Biochemist: The target is nuclear transport factor 2: MADQGSQFVTQYYTVFDNDRTQLGRFYTNVSKLSFEGDEFQGPDAIRAKLVGLPFKKVTHVISTVDCQITVDNKLLIAVLGQLKTDDDPPHSFFEIFSIGEENGSFMILNDIFRLSLHTM

The starting binder is a nanobody, numbered sequentially along its chain: QVQLQESGGGLVQAGGSLRLSCAASGISISDKVMAWYRQTPGKQRERIAIISAVGDTVYVDSVKGRFTISRDDAKNTMYLQMNSLIPEDTAVYYCNLERGGLRNKETFWGRGTQVTVSS

A model of the two together, with the target as the first chain:
């Protein structure tokens, strides 16, 4: 279970960091993404948002992955890490995934992403 | 100052083709996120094609396979090749450019160019 969550996150961020145009395969027609408060639904809108992010290179550096099975038998994953984009200073982020199974594959049903800001 | 100027619109028969251009000044378009939008009467402006900072492209289903977004960094110009046009493609087409990082994003628009597809 925790191993499945970590494997999913590693797979998702590997695809994200190598070729964001392929991310649509992780989402369904009812999937929702909240990205810094903006909402998108379905694999085409979500892929368009992620492809359109304003950077050339990205690396997700994972710090912590927490995983639970929900009462309705979904996988709930919380990720804390750092986002390295181009030559910018790294940004702390969190991302929450709700994962269901479709045709033997894990699919993202809910995805919440935020940069974690701290006032100095 | 950033300016975007669309051209290449006009009247075309169904099944025909048009190529729209968006010439940019005051900014290099290389590594910028750019898009084409269109607006039909009575509807909100909708993004139909996007080209990412690294040149990857995404299209809405209604134009996929018929329209191709591209850019020429040397001419500082973005294009939309529109093939197999249908009357439903009739709209004002707008060029869009985004500048900035994950925060403090700025958005710039052209004035639009009319495309009319007759049956």
């Amino acid at each position: 279970m925790a191993d499945q969550g970590s494997q999913f996150v590693t797979q998702y961020y590997t695809v994200f960091d190598n070729d964001r145009t392929q991310l649509g395969r992780f989402y369904t027609n009812v999937s929702k993404l909240s990205f810094e408060g903006d909402e998108f639904q379905g694999p085409d809108a979500i892929r368009a948002k992620l492809v359109g992010l304003p950077f050339k290179k990205v690396t997700h550096v994972i710090s912590t992955v927490d995983c639970q099975i929900t009462v309705d038998n979904k996988l709930l994953i919380a990720v804390l890490g750092q986002l390295k984009t181009d030559d910018d200073p790294p940004h702390s982020f969190f991302e929450i995934f709700s994962i269901g199974e479709e045709n033997g594959s894990f699919m993202i049903l809910n995805d919440i992403f935020r940069l974690s800001l701290h006032t100095m | 100052q950033v300016q975007l100027q669309e051209s290449g619109g006009g009247l075309v028969q169904a099944g025909g083709s048009l190529r729209l251009s968006c010439a940019a000044s005051g900014i290099s378009i290389s590594d910028k996120v750019m898009a084409w939008y269109r607006q039909t009467p009575g509807k909100q402006r909708e993004r139909i094609a996007i080209i990412s900072a690294v040149g990857d492209t995404v299209y809405v289903d209604s134009v996929k396979g018929r329209f191709t977004i591209s850019r020429d960094d040397a001419k500082n110009t973005m294009y939309l090749q529109m093939n197999s046009l249908i009357p439903e493609d009739t709209a004002v087409y707008y060029c869009n450019l985004e500048r900035g990082g994950l925060r403090n994003k700025e958005t710039f628009w052209g004035r639009g160019t009319q495309v009319t597809v007759s049956s």

Where do they meet?

Structural biologist: CDR2 lies against the target's helix at R47, A48 and V51, and reaches its loop residues T21 and K56. CDR3 covers a hydrophobic patch of target F35, P54, F55 and L115. All structures and outcomes here are computed, with no experimental confirmation.

Biochemist: Does S28→T with A53→N make this binder stickier?

Structural biologist: No, it is predicted to be less sticky. Binder S28 has no steady contact, and A53 grazes target F55 and K56. The variant cannot be placed reliably, so the cause is unclear.

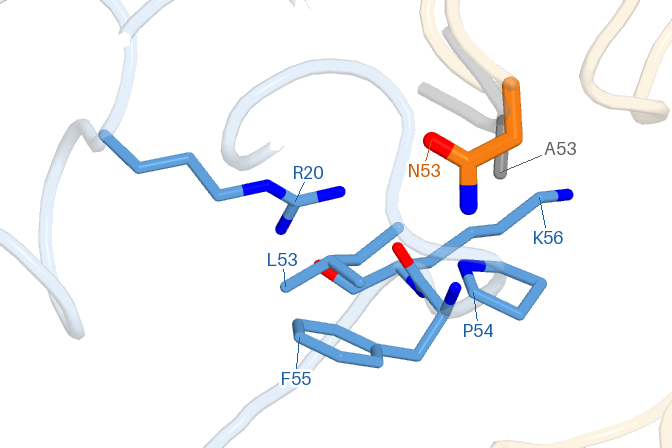
A53→N, with the old side chain gray, the new one orange, and target P54, F55 and K56 blue. Throughout, dashed lines are the polar contacts of just the one model drawn; only those that persist from model to model count as bonds in the text.

Biochemist: Consider D56→V with G100→T. Does that raise, lower or preserve binding?

Structural biologist: It lowers predicted binding. Binder D56 rests on target T21, near the like-charged D19, while G100 brushes target P54. Removing that charge sounds helpful, yet no convincing complex emerges.

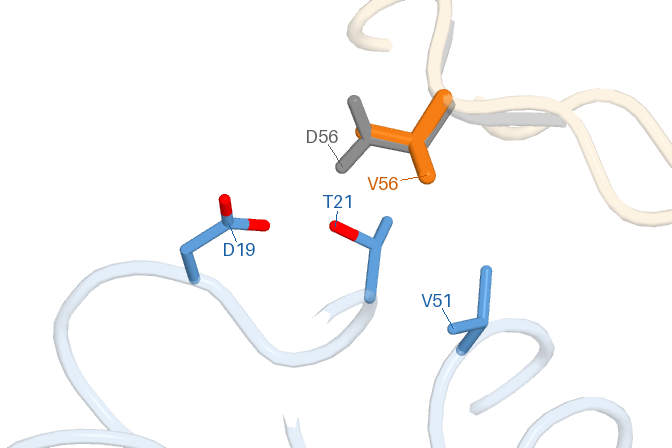
D56→V laid onto the parent's pose, near target D19, T21 and V51.

Biochemist: Rate D56→M with E98→T.

Structural biologist: Harmful, the prediction suggests. Binder E98 only skims target G52, and D56 is again replaced beside target T21. The binding mode becomes uncertain, and either replacement could be responsible.

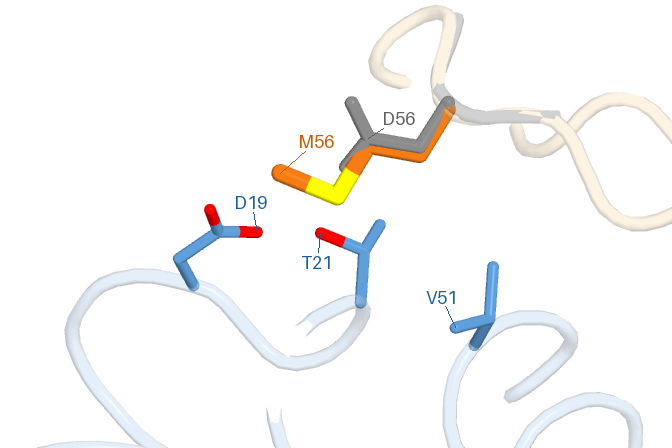
D56→M laid onto the parent's pose, beside target D19, T21 and V51.

Biochemist: Does G101→L enhance binding?

Structural biologist: No, it reduces modelled binding and leaves the placement unsettled. Binder G101 lightly touches target P54; leucine may crowd that spot or restrict the bend of CDR3.

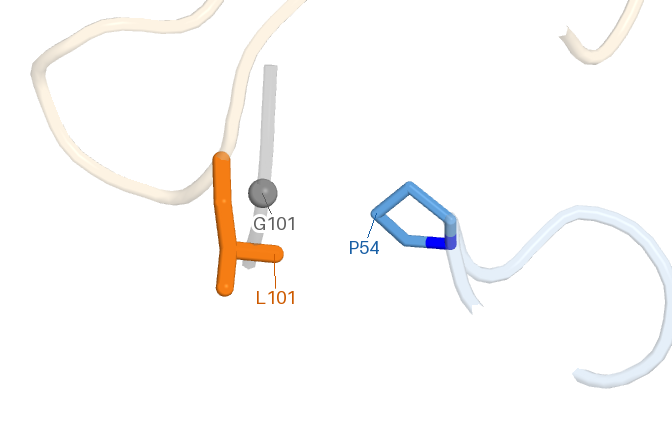
G101→L laid onto the parent's pose, with target P54.

Biochemist: Up, down or flat: how do S52→A, D56→E and L102→F together affect binding?

Structural biologist: Down, as computed. Binder S52 meets target V51, D56 meets target T21, and L102 sits in the hydrophobic patch. Phenylalanine may be too bulky there, but there is no dependable structure to check.

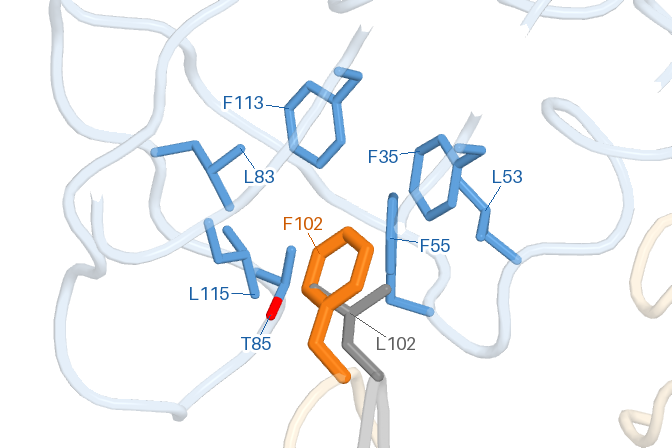
L102→F among target F35, F55 and L115.

Biochemist: Is D31→R with D56→Y expected to keep, gain or lose binding?

Structural biologist: It is expected to lose binding. Binder D31 lies against target K56, so arginine could bring repulsion, while tyrosine adds bulk by target T21. With the complex unresolved, both explanations are tentative.

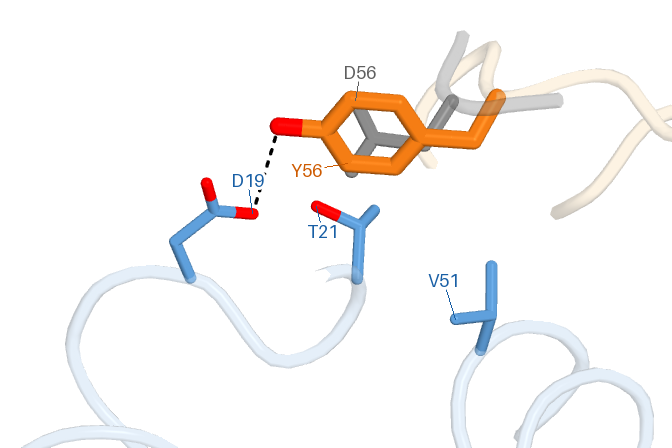
D56→Y near target D19, T21 and V51.

Biochemist: Does D56→E alone make the binder stickier?

Structural biologist: No, less sticky in the prediction, with no reliable placement. Glutamate keeps the charge but is longer, suggesting that aspartate's compact shape suits the space beside target T21.

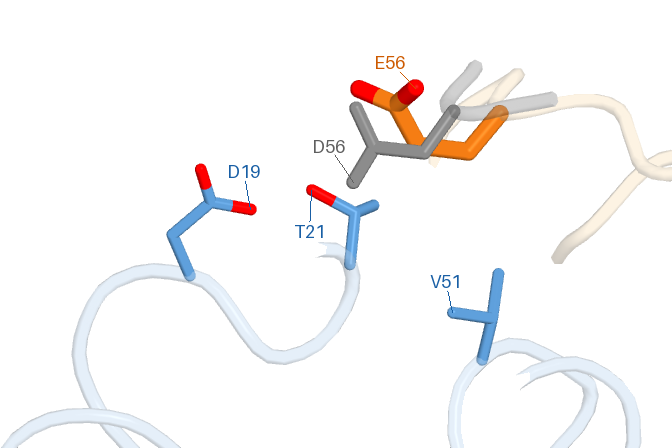
D56→E beside target D19, T21 and V51.

Biochemist: Consider I50→L, V58→Q and R103→F. Is binding raised, lowered or preserved?

Structural biologist: Lowered, as modelled. Binder I50 grazes the target helix, V58 leans on its R47, A48 and V51, and binder R103 lies along target L115 and L117. The variant finds no clear position, so I cannot single out a cause.

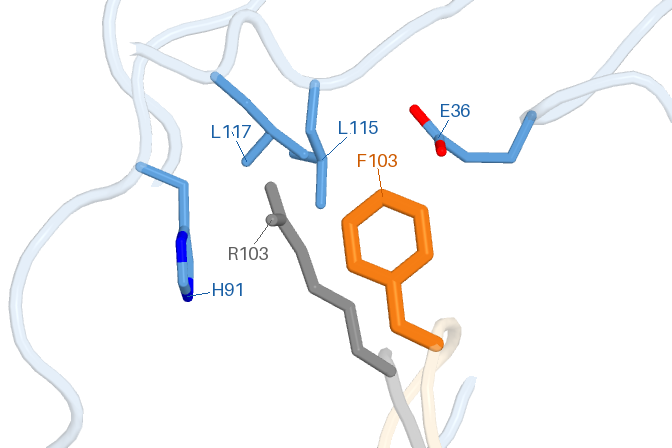
R103→F laid onto the parent's pose, near target E36, L115 and L117.

Biochemist: How would you rate V33→L?

Structural biologist: Harmful to predicted binding. Binder V33 sits against target G52, where the lack of a side chain allows a close approach. Leucine yields no trustworthy complex, perhaps because it holds the surfaces apart.

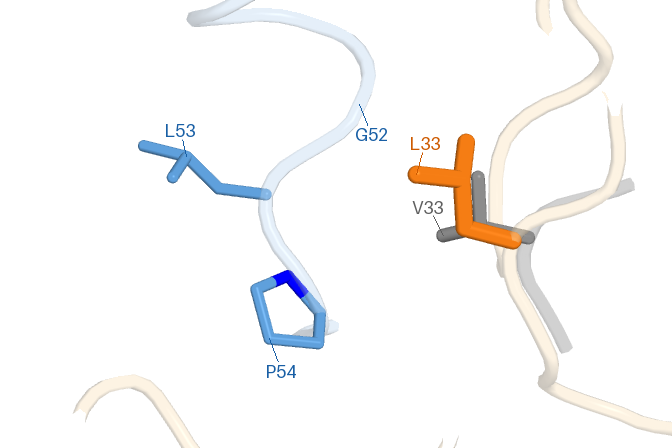
V33→L by target G52, L53 and P54.

Biochemist: Does A53→I enhance binding?

Structural biologist: Yes, it enhances predicted binding. Alanine only grazes target F55 and K56, whereas isoleucine settles against both and P54. The added nonpolar surface apparently outweighs losing binder D31's contact with target K56. This variant becomes the parent sequence.

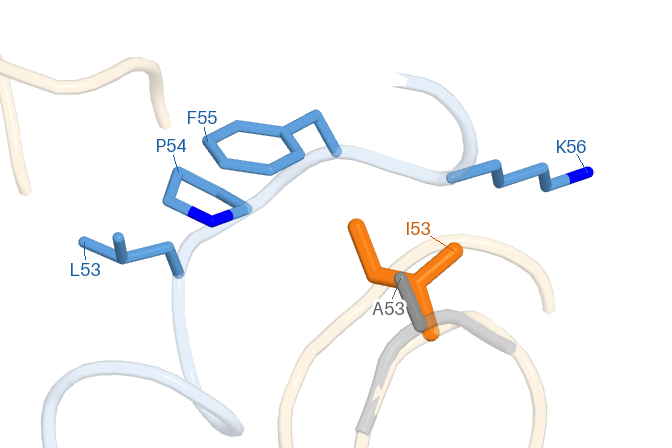
A53→I with target P54, F55 and K56.

Biochemist: Up, down or flat for V33→A with I50→L?

Structural biologist: Up, by prediction, and both join the parent sequence. Binder A33 retains the contact with target G52, and L50 presses on that glycine where isoleucine only brushed it. Shrinking one side chain may let the other settle, but this step does not separate them.

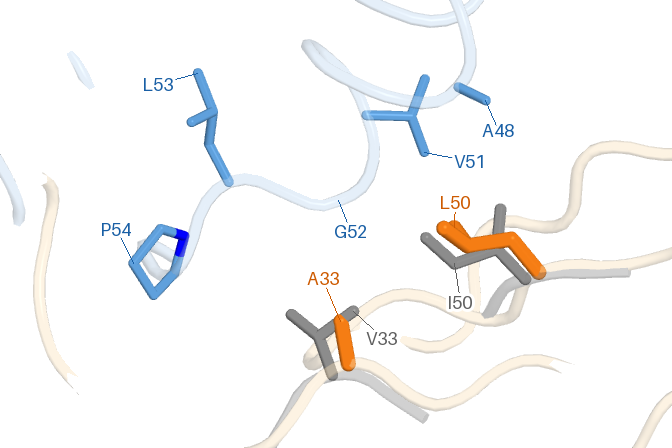
I50→L and V33→A near target A48, V51 and G52.

Biochemist: Should S52→G with G101→N keep, gain or lose binding?

Structural biologist: A large loss is expected. Glycine gives up most of binder S52's contact with target V51, and N101 still only skims target P54. Binder L50 gains contact with target V51, but R103 loses its contact with target E36. Either replacement could account for the drop.

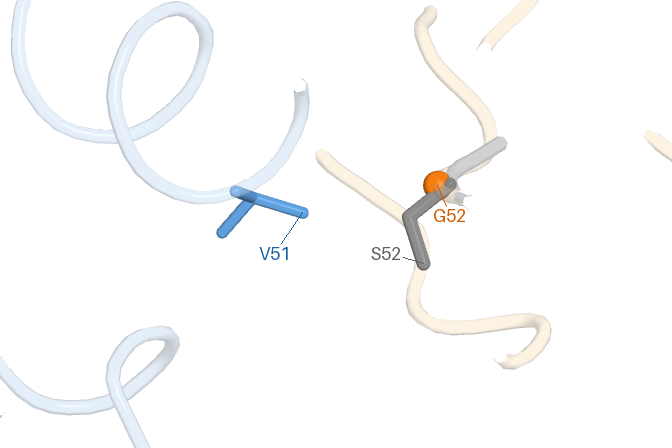
S52→G beside target V51.

Biochemist: Does I53→H with D56→K make it stickier?

Structural biologist: No, far less sticky as modelled, with no credible arrangement. Histidine may suit target P54, F55 and K56 less well than isoleucine does. Any attraction between the new lysine and target D19 fails to rescue the pair.

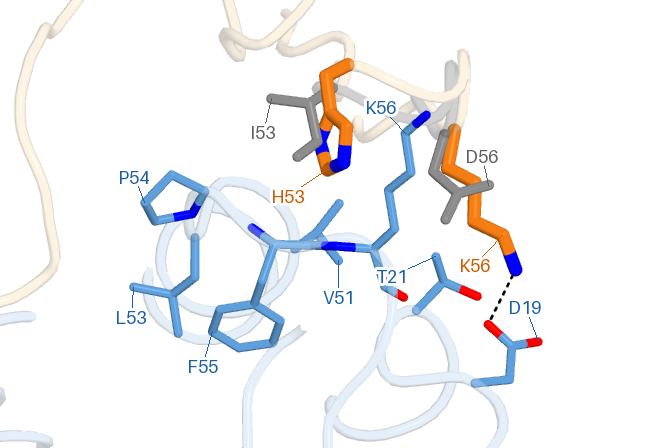
I53→H and D56→K with target D19, T21, P54, F55 and K56.

Biochemist: Consider I53→Y. Does it raise, lower or preserve binding?

Structural biologist: It lowers computed binding sharply. Tyrosine keeps the contacts with target P54, F55 and K56 and hydrogen-bonds to the backbone of F55 and K56. Binder D56 is also no longer close to target D19. These seemingly favorable contacts do not explain the loss.

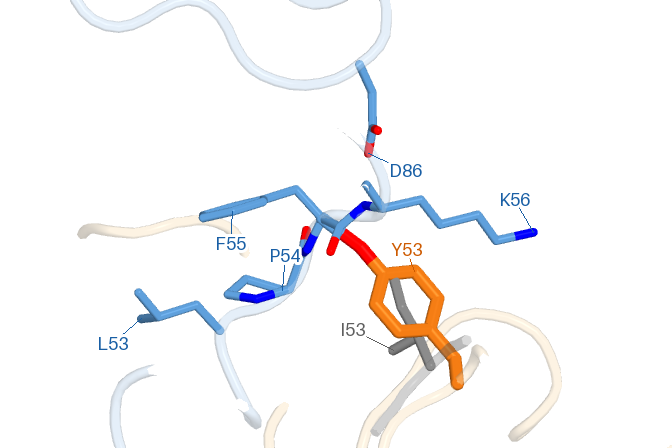
I53→Y near target P54, F55, K56 and D86.

Biochemist: Rate L102→K.

Structural biologist: Very harmful, according to the prediction. Leucine nestles among target F35, P54, F55 and L115, while the lysine variant has no dependable placement. Burying a charge in that patch is probably costly.

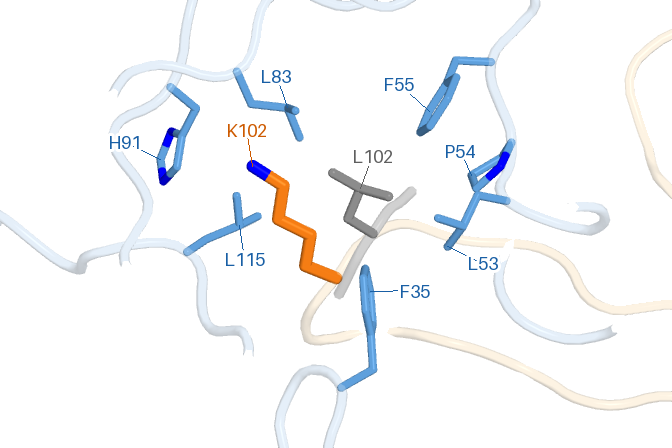
L102→K laid onto the parent's pose, among target F35, P54, F55 and L115.

Biochemist: Do K32→H, I53→L and L102→I together enhance binding?

Structural biologist: Yes, predicted binding improves, and all three enter the parent sequence. Binder position 32 has no steady contact before or after. Binder L53 keeps target P54, F55 and K56, while I102 keeps target F35, F55 and L115 but leaves P54. Nothing in those contacts pinpoints the gain.

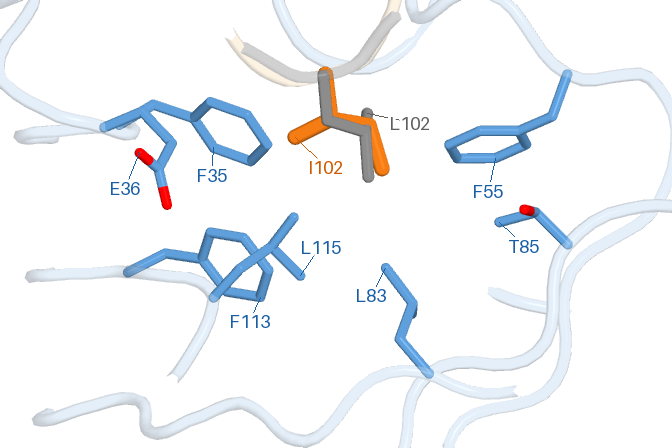
L102→I among target F35, F55 and L115.

Biochemist: Up, down or flat for L53→Y, I102→Y and K105→D?

Structural biologist: Far down in the prediction, with no reliable complex. Tyrosines replace aliphatic side chains on either side of target F55. In the parent sequence, K105 forms a salt bridge with target D38, which aspartate would probably repel. Any of the three could contribute.

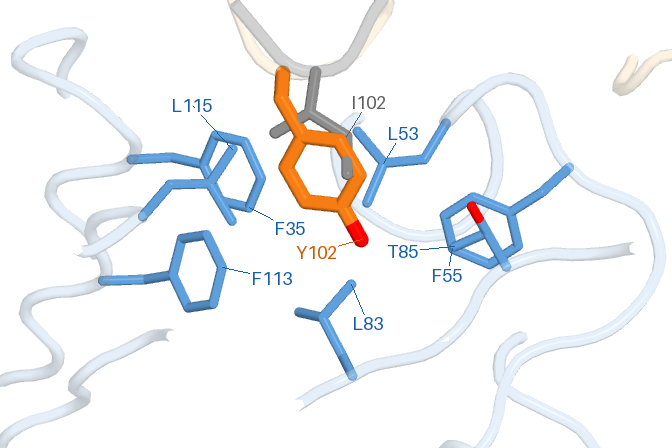
I102→Y near target F35, F55 and L115.

Biochemist: Which design comes out best overall?

Structural biologist: The one carrying K32→H, V33→A, I50→L, A53→L and L102→I. It is predicted to bind far better than the start, with moderate confidence in its interface: QVQLQESGGGLVQAGGSLRLSCAASGISISDHAMAWYRQTPGKQRERIALISLVGDTVYVDSVKGRFTISRDDAKNTMYLQMNSLIPEDTAVYYCNLERGGIRNKETFWGRGTQVTVSS

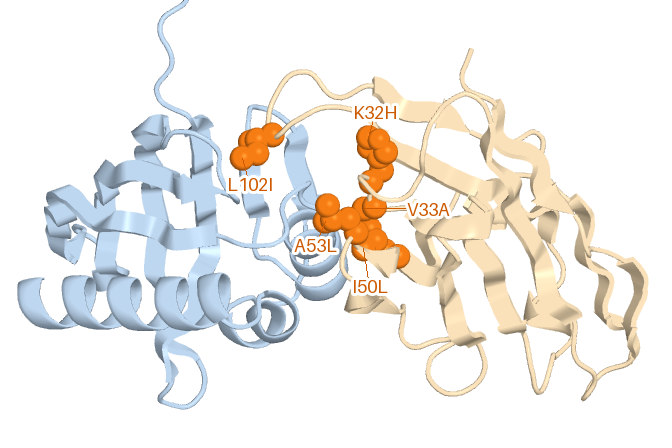
The final complex, with the target pale blue, the binder pale orange and side chains differing from the start as orange spheres.

Biochemist: What does this target want from a binder?

Structural biologist: The predictions favor medium-sized aliphatic side chains around target F55: isoleucine or leucine at binder 53, against the P54 to K56 loop, and at binder 102, against target F35 and L115. Only A53→I shows a benefit in isolation.

Along the target helix, they favor a small residue at binder 33 paired with L50 over target G52, with binder S52 and V58 retained against target V51. The best design also keeps binder R103 and K105, in salt bridges with target E36 and D38 respectively.

They argue against leucine at binder 33 or 101, tyrosine at 53 and lysine at 102. Aromatics at 102 and polar residues at 53 also fare poorly in combinations. Binder D56 appears best left alone: despite the nearby target D19, every variant replacing it is predicted to bind less well.